User: How does a nanobody grip a largely helical surface where oily side chains lie among charged ones? Covering the first is favorable, but stripping water from the second has a price. The target is the ribbon-helix-helix antitoxin component of a toxin-antitoxin system from Peptoniphilaceae.

Target sequence: MDKEKTIDIIAKDMSISKEDAQRMYENIGSFSDILKKAVVGYFNGERKNYSYKGVSIKDIMEKENASYLNAIFSMDLLMKNPEILQFYDKFTFKKDRVIGKND

Starting nanobody: QVQLQESGGGLVQAGGSLRLSCKASGISSKNFIATWYRQAPGKERELVALITPSGRGHTVDSVKGRFTISRDNVQNTVYLEMNNLKPEDTAVYYCNAYDYALSEQYWGQGTQVTVSS

Predicted complex (target, then binder):
Amino acid sequence: MDKEKTIDIIAKDMSISKEDAQRMYENIGSFSDILKKAVVGYFNGERKNYSYKGVSIKDIMEKENASYLNAIFSMDLLMKNPEILQFYDKFTFKKDRVIGKND
Amino acid sequence: QVQLQESGGGLVQAGGSLRLSCKASGISSKNFIATWYRQAPGKERELVALITPSGRGHTVDSVKGRFTISRDNVQNTVYLEMNNLKPEDTAVYYCNAYDYALSEQYWGQGTQVTVSS
Repeated sequence: MDKEKTIDIIAKDMSISKEDAQRMYENIGSFSDILKKAVVGYFNGERKNYSYKGVSIKDIMEKENASYLNAIFSMDLLMKNPEILQFYDKFTFKKDRVIGKND
Repeated sequence: QVQLQESGGGLVQAGGSLRLSCKASGISSKNFIATWYRQAPGKERELVALITPSGRGHTVDSVKGRFTISRDNVQNTVYLEMNNLKPEDTAVYYCNAYDYALSEQYWGQGTQVTVSS
């Protein structure tokens, strides 16, 4: 996909400046192979639900009220900072949709 | 350059309240996850709370119901409201920001919270 078009889509999806979206675009090069596949899939219209240590992209989307693309970047953070995973415990995931509370 | 400055620490009696602030400068307000850590003398630094860019806050079980994390993305400031404080909450509290656009972490210098019985 065209670099400039990708940056514009990131900026719009994240509601951020093009400068910040440019920096996010460049950060994709540091992603794991599975997250790079998730980014490529996203721009090809796919929404595969990749997981890392029991936390999926859709889990993050739901807990953070985040777009699929935003959740990919959040998962990169989790992979690089695994102590944060405790805040994404999915023991109550099904009840979150019924109860509507996180934390 | 990115700088984090904590404030709002101090001496308070047990049962009291404090509000910590962490002002972030030089960082994009929409691109970072913020955390509060604390470290008591002779103990390891421990995670206390996290807030996502979208404003979803999370706290560890030991402070759940007493501490609340929030953020103001216009002011680039993260808050930790601490209620019903206990002597075991005595520690230096550190703000951390992870800018996932740059894959960089930043730490503040810390603010002392002392809870007397």

Advisor: It has to balance shape against hydrogen bonding. All structures and binding outcomes here are computed predictions, not measurements. Numbering runs sequentially along each chain, without an antibody scheme. Each replacement is made in the binder and compared with the template, the best design so far.

User: Binder Leu102, in CDR3, rests against target Arg23. Is the p.Leu102Ser mutant worth pursuing?

Advisor: Yes, it is predicted to bind far better and becomes the template. Ser102 only grazes target Asn27, while binder Tyr100 gains target Met14 and binder Leu47 gains target Ile84. Serine's own contact explains little; shedding a bulky group beside a charged residue may let the loop settle.

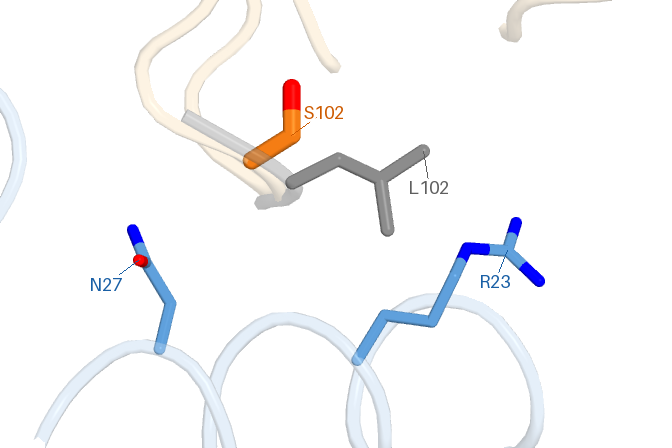
Binder p.Leu102Ser near target Arg23 and Asn27, with the old side chain gray, the new one orange and target residues blue. Each close-up shows one of several predicted models, with close polar atoms joined by dashes; the text counts only contacts that most of the models share.

User: Tyr98, in the binder's CDR3, touches target Leu77, Asn81 and Ile84 and hydrogen-bonds to Glu83. Does binding get better or worse with p.Tyr98Asp?

Advisor: Far worse, by prediction, so the template stays. Asp98 keeps target Leu77 and bonds to Asn81, but loses Ile84 and Glu83. A short, charged side chain probably covers this partly oily patch poorly.

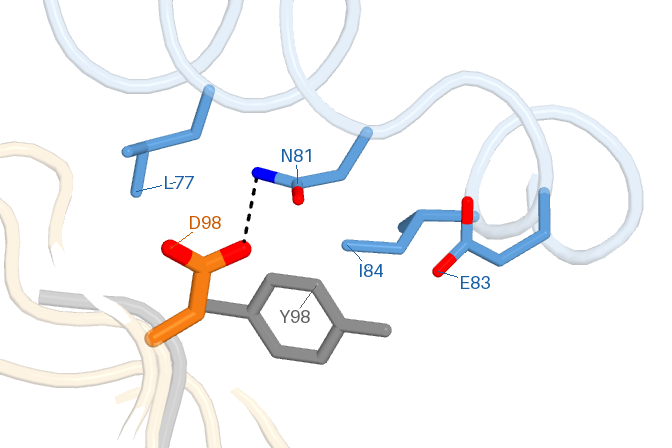
Binder p.Tyr98Asp with target Leu77, Asn81, Glu83 and Ile84.

User: Binder Ser103, also in CDR3, hydrogen-bonds to target Asn27, Asp76 and Lys80. What does p.Ser103Val do to binding?

Advisor: It strengthens predicted binding and is carried forward. Val103 trades those bonds for contact with target Phe31, Leu35 and Phe73. Burying nonpolar surface plausibly pays more than polar bonds that water can also supply. Binder Tyr98 changes partners too.

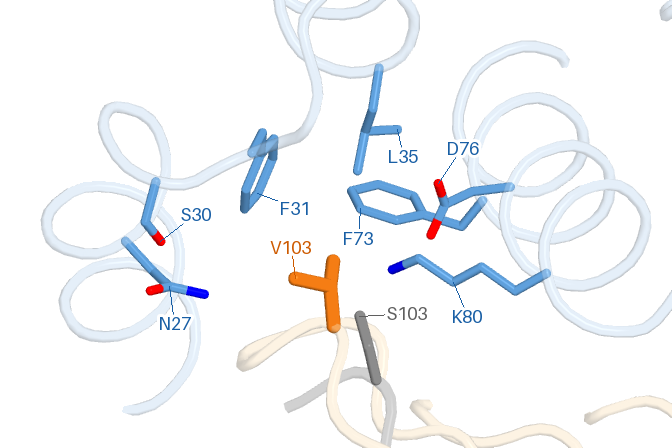
Binder p.Ser103Val with target Asn27, Phe31, Leu35, Phe73, Asp76 and Lys80.

User: Binder Tyr98 now lies against target Phe73, Asp76 and Leu77, with a hydrogen bond to Asp76. Does p.Tyr98Asn cost us anything?

Advisor: Yes, predicted binding drops sharply, and tyrosine stays. No reliable arrangement of the complex emerges, so new contacts cannot be read. Asparagine can hydrogen-bond, but presumably lacks the ring's reach and breadth.

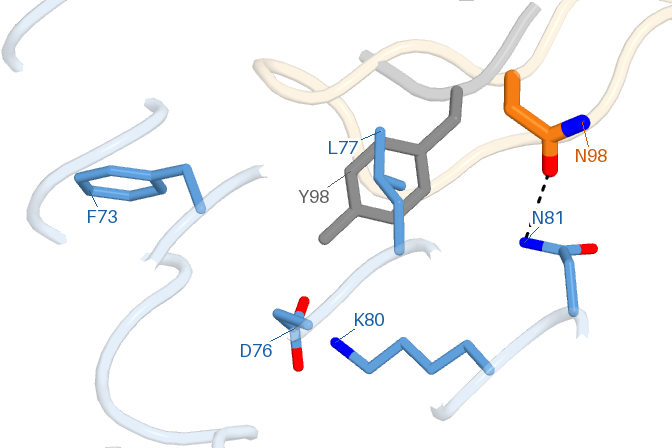
Binder p.Tyr98Asn with target Phe73, Asp76, Leu77, Lys80 and Asn81.

User: Binder Val103 nestles against target Phe31, Leu35 and Phe73. Is p.Val103Phe worth pursuing?

Advisor: No, it is expected to bind worse, so valine remains. Phe103 touches target Met24, Asn27, Ile28, Phe31 and Phe73, and its backbone bonds to Lys80, but binder Tyr100 loses target Met14. The ring may be too large to fit without disturbing its neighbors.

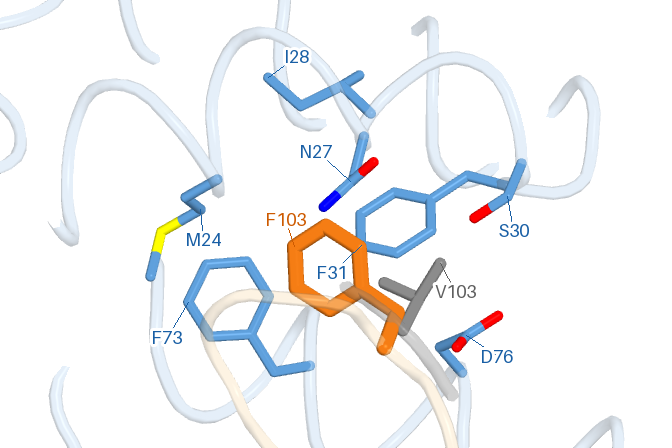
Binder p.Val103Phe with target Met24, Asn27, Ile28, Phe31 and Phe73.

User: Binder Tyr98 still contacts target Phe73 and Leu77 and bonds to Asp76. Is binding better or worse with p.Tyr98Phe, which removes only the hydroxyl?

Advisor: Far worse in the prediction, leaving the template unchanged. Phe98 keeps target Leu77 but exchanges Phe73 and Asp76 for Asn81 and Ile84, and the hydrogen bond disappears. Taken with the aspartate and asparagine mutants, this suggests the position needs both a ring and a polar tip.

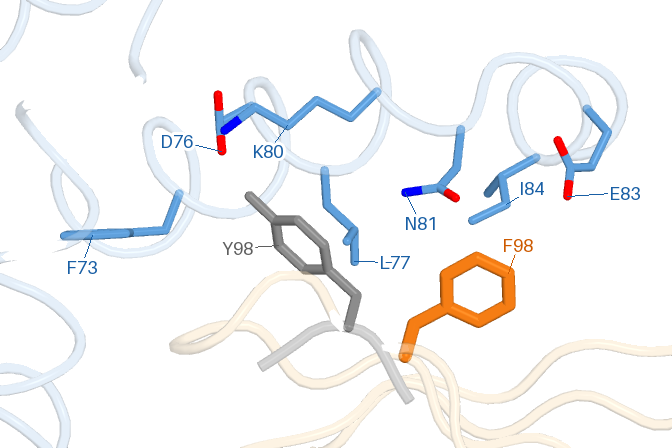
Binder p.Tyr98Phe with target Phe73, Asp76, Leu77, Asn81 and Ile84.

User: In CDR2, binder Arg56 hydrogen-bonds to the backbone of target Lys63 and leans on Glu64. What does p.Arg56Phe do?

Advisor: It greatly weakens predicted binding and is set aside. Phe56 touches both target residues, but the backbone bond goes and the binder shifts, with its Tyr37 losing a bond to target Glu83. Arginine's hydrogen-bond donors and positive charge probably suit this spot beside a glutamate.

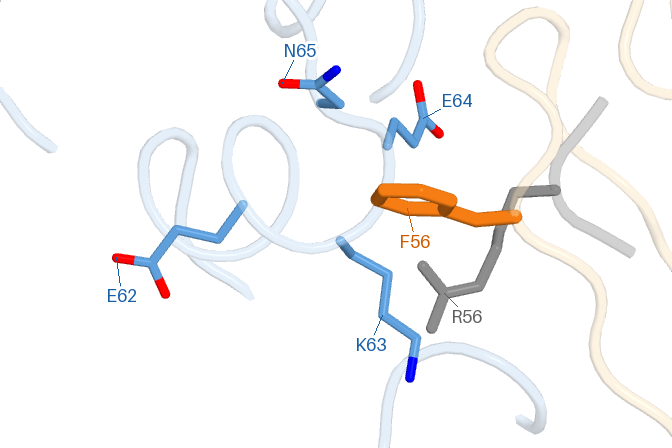
Binder p.Arg56Phe with target Glu62, Lys63, Glu64 and Asn65.

User: Binder Gln105, in CDR3, hydrogen-bonds to target Asn81. Does p.Gln105Trp cost any binding?

Advisor: Yes, a large loss is predicted, so glutamine stays. Trp105 lies against target Lys80 and makes no bond to Asn81. A bulky ring seems a poor substitute for a flexible amide at this polar spot.

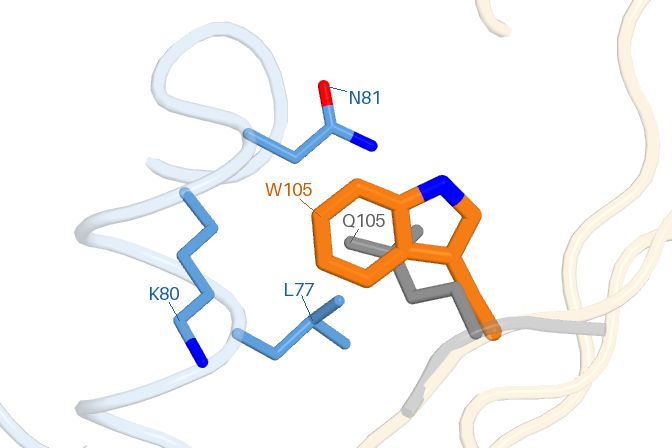
Binder p.Gln105Trp with target Leu77, Lys80 and Asn81.

User: Binder Ser28, in CDR1, just brushes target Asp20. Is p.Ser28Asn worth pursuing?

Advisor: Not for binding, which is predicted to be about the same, so the template keeps serine. Asn28 also only skims target Asp20. This position probably lies at the rim, where either small polar residue serves.

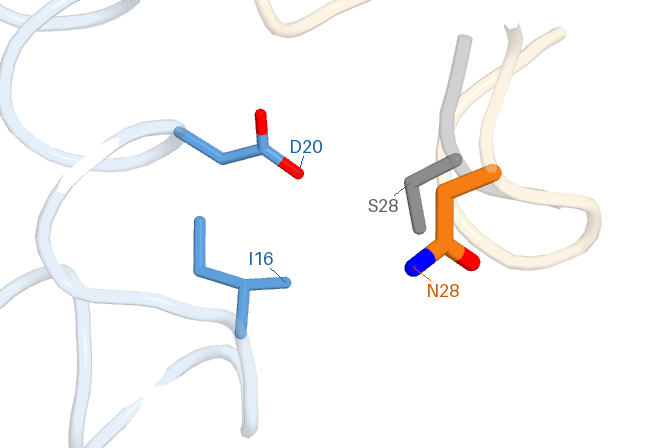
Binder p.Ser28Asn with target Ile16 and Asp20.

User: Tyr100, in the binder's CDR3, sits against target Met14 and Phe73. Does the grip on the target get stronger or weaker with p.Tyr100Leu?

Advisor: Weaker, the prediction says, and the mutant is not kept. Leu100 meets target Ser74 and Leu77 instead, and the binder repositions, its Ile33 leaving those same residues for target Tyr88. Hydrophobicity alone seems insufficient; the long, flat ring may help hold the binder's orientation.

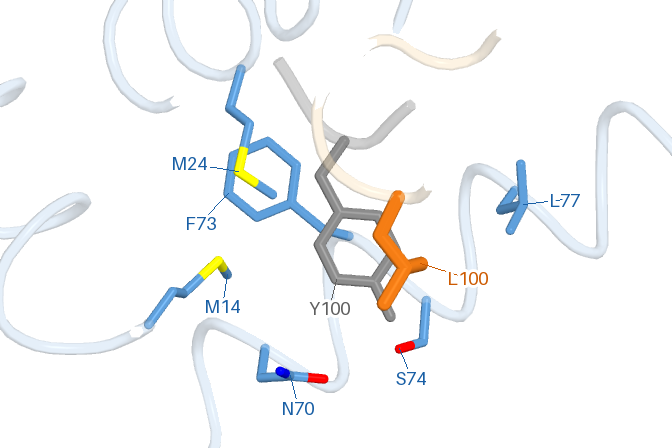
Binder p.Tyr100Leu with target Met14, Phe73, Ser74 and Leu77.

User: Binder His58, in CDR2, contacts target Lys63, Glu64 and Phe87 and hydrogen-bonds to Glu64. What does p.His58Gly do?

Advisor: It weakens modelled binding severely, so histidine remains. Gly58 scarcely reaches target Phe87, the binder shifts, and its Tyr37 loses target Glu83. Histidine likely bridges aromatic and charged neighbors, whereas glycine leaves a gap and may loosen the backbone.

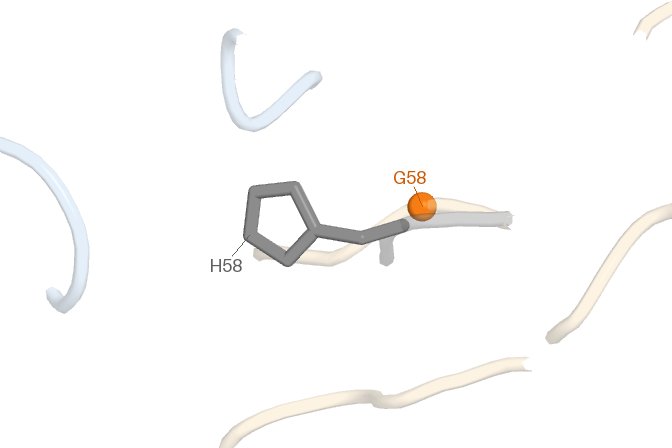
Binder p.His58Gly, with the template overlaid on the mutant's pose and no target residue near enough to be drawn.

User: Binder Ala101, in CDR3, touches target Arg23. Does p.Ala101Leu cost us anything?

Advisor: No, it gains predicted binding and becomes the template. Leu101 rests against target Asp20, and its backbone hydrogen-bonds to Asn27. Aspartate is no obvious partner for leucine, so the benefit may come from extra covered surface and a better-placed backbone.

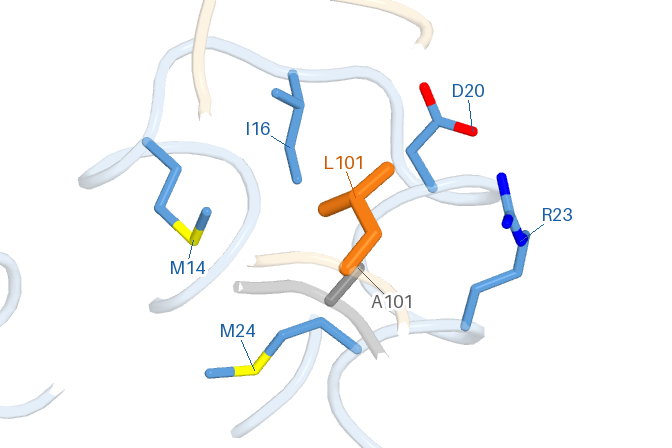
Binder p.Ala101Leu with target Met14, Ile16, Asp20, Arg23 and Met24.

User: Binder Thr35, in CDR1, lies at the very edge of contact with target Leu77. Is p.Thr35Met worth pursuing?

Advisor: Not for binding; the prediction hardly moves, and threonine stays. Met35 reaches target Leu77 and Ile84, yet the added contact brings no clear gain. The cost of ordering a flexible side chain may offset it.

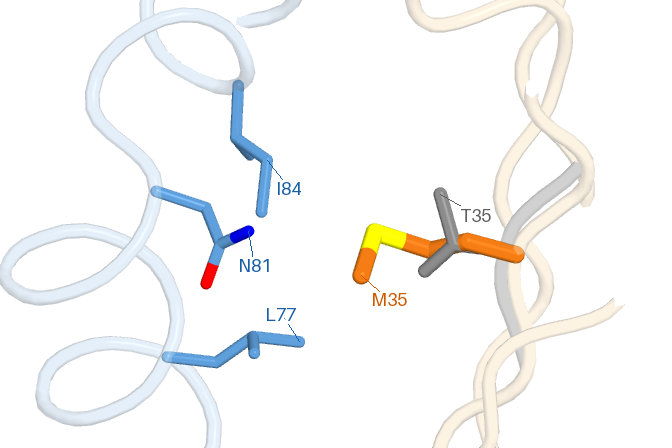
Binder p.Thr35Met with target Leu77, Asn81 and Ile84.

User: Binder Leu50, in CDR2, presses against target Ile84 and Phe87. Is binding better or worse with p.Leu50Ile?

Advisor: Most likely neither, going by the prediction, so leucine is retained. Ile50 keeps both target partners. The patch apparently accepts either branching pattern at this size and hydrophobicity.

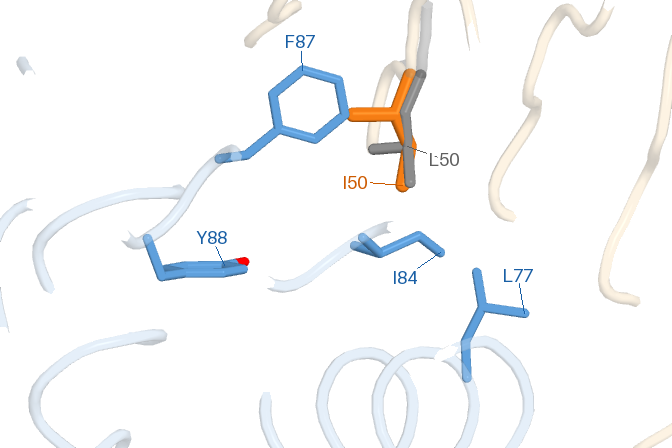
Binder p.Leu50Ile with target Leu77, Ile84, Phe87 and Tyr88.

User: From that same binder Leu50, against target Ile84 and Phe87, what does p.Leu50Thr do?

Advisor: It weakens predicted binding greatly and is dropped. Thr50 holds target Phe87 but loses Ile84. Threonine branches like isoleucine, so its smaller size and polar hydroxyl are the likelier problems on this oily patch.

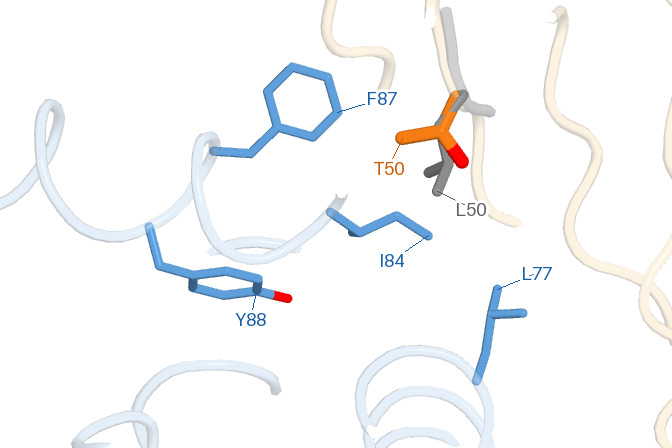
Binder p.Leu50Thr with target Leu77, Ile84, Phe87 and Tyr88.

User: In the current template, binder Gln105 touches target Leu77 as well as bonding to Asn81. Does p.Gln105Trp cost binding in this setting?

Advisor: Yes, the predicted loss is again large, and the template stands. Trp105 gives up both partners for target Lys80, although binder Leu101 gains target Met24. The repeat suggests a local mismatch that the replacement at position 101 does not relieve.

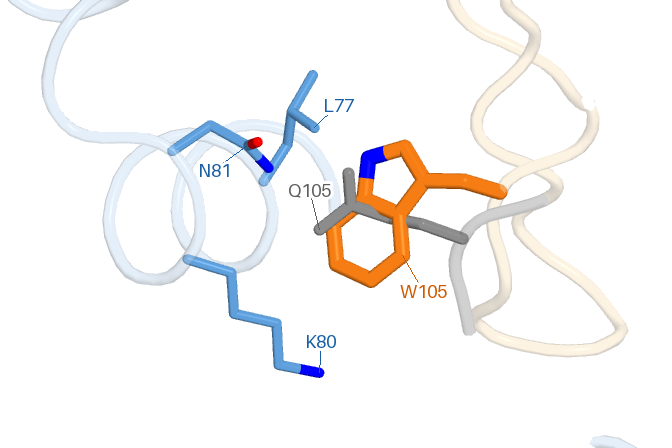
Binder p.Gln105Trp, in the Leu101 template, with target Leu77, Lys80 and Asn81.

User: Binder Tyr100 still rests on target Met14 and Phe73. Is p.Tyr100Asp worth pursuing?

Advisor: No, it is predicted to bind far worse and is not adopted. The complex has no trustworthy pose from which to read contacts. Leucine already falls short here, and aspartate presumably adds the penalty of a charge among nonpolar neighbors.

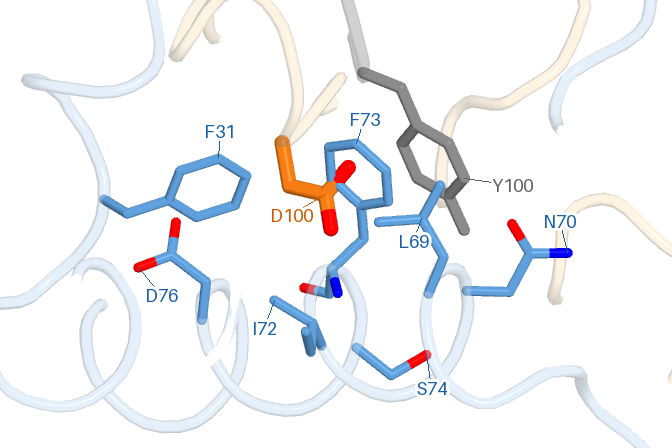
Binder p.Tyr100Asp, overlaid on the template's pose, with target Phe31, Asn70, Phe73, Ser74 and Asp76.

User: Which design is best overall?

Advisor: The one carrying p.Leu102Ser, p.Ser103Val and p.Ala101Leu. It is predicted to bind far better than the starting nanobody, with a confidently modelled interface.

Final sequence: QVQLQESGGGLVQAGGSLRLSCKASGISSKNFIATWYRQAPGKERELVALITPSGRGHTVDSVKGRFTISRDNVQNTVYLEMNNLKPEDTAVYYCNAYDYLSVEQYWGQGTQVTVSS

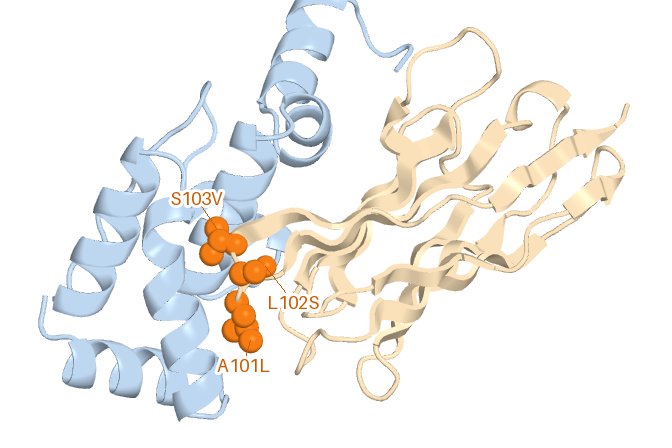
The whole final complex, with the target pale blue, the binder pale orange and side chains that differ from the start as orange spheres.

User: What does this target want from a binder?

Advisor: In CDR3, the predictions favor tyrosine at binder position 98, covering target Phe73 and Leu77 while bonding to Asp76, and at 100, against target Met14 and Phe73. They prefer leucine to alanine at 101, serine to leucine at 102, and compact, nonpolar valine at 103, which finally sits by target Asn27, Ser30 and Phe31. Binder Gln105 supplies an amide for target Asn81.

In CDR2, they favor leucine or isoleucine at binder position 50 over target Ile84 and Phe87, arginine at 56 by target Lys63 and Glu64, and histidine at 58 by target Lys63 and Phe87. Binder framework residues Tyr37, Leu47 and Val60 also meet the target helix bearing Glu83 and Phe87, though their importance is untested. Binder positions 28 and 35 tolerate the replacements tried, without benefit.

The predictions argue against trimming either CDR3 tyrosine, removing the side chain at 58, putting a small polar residue at 50, or placing bulky aromatics at 56, 103 or 105. They favor nonpolar groups sized to their patch, with the polar side chains at 56, 58, 98 and 105 preserved.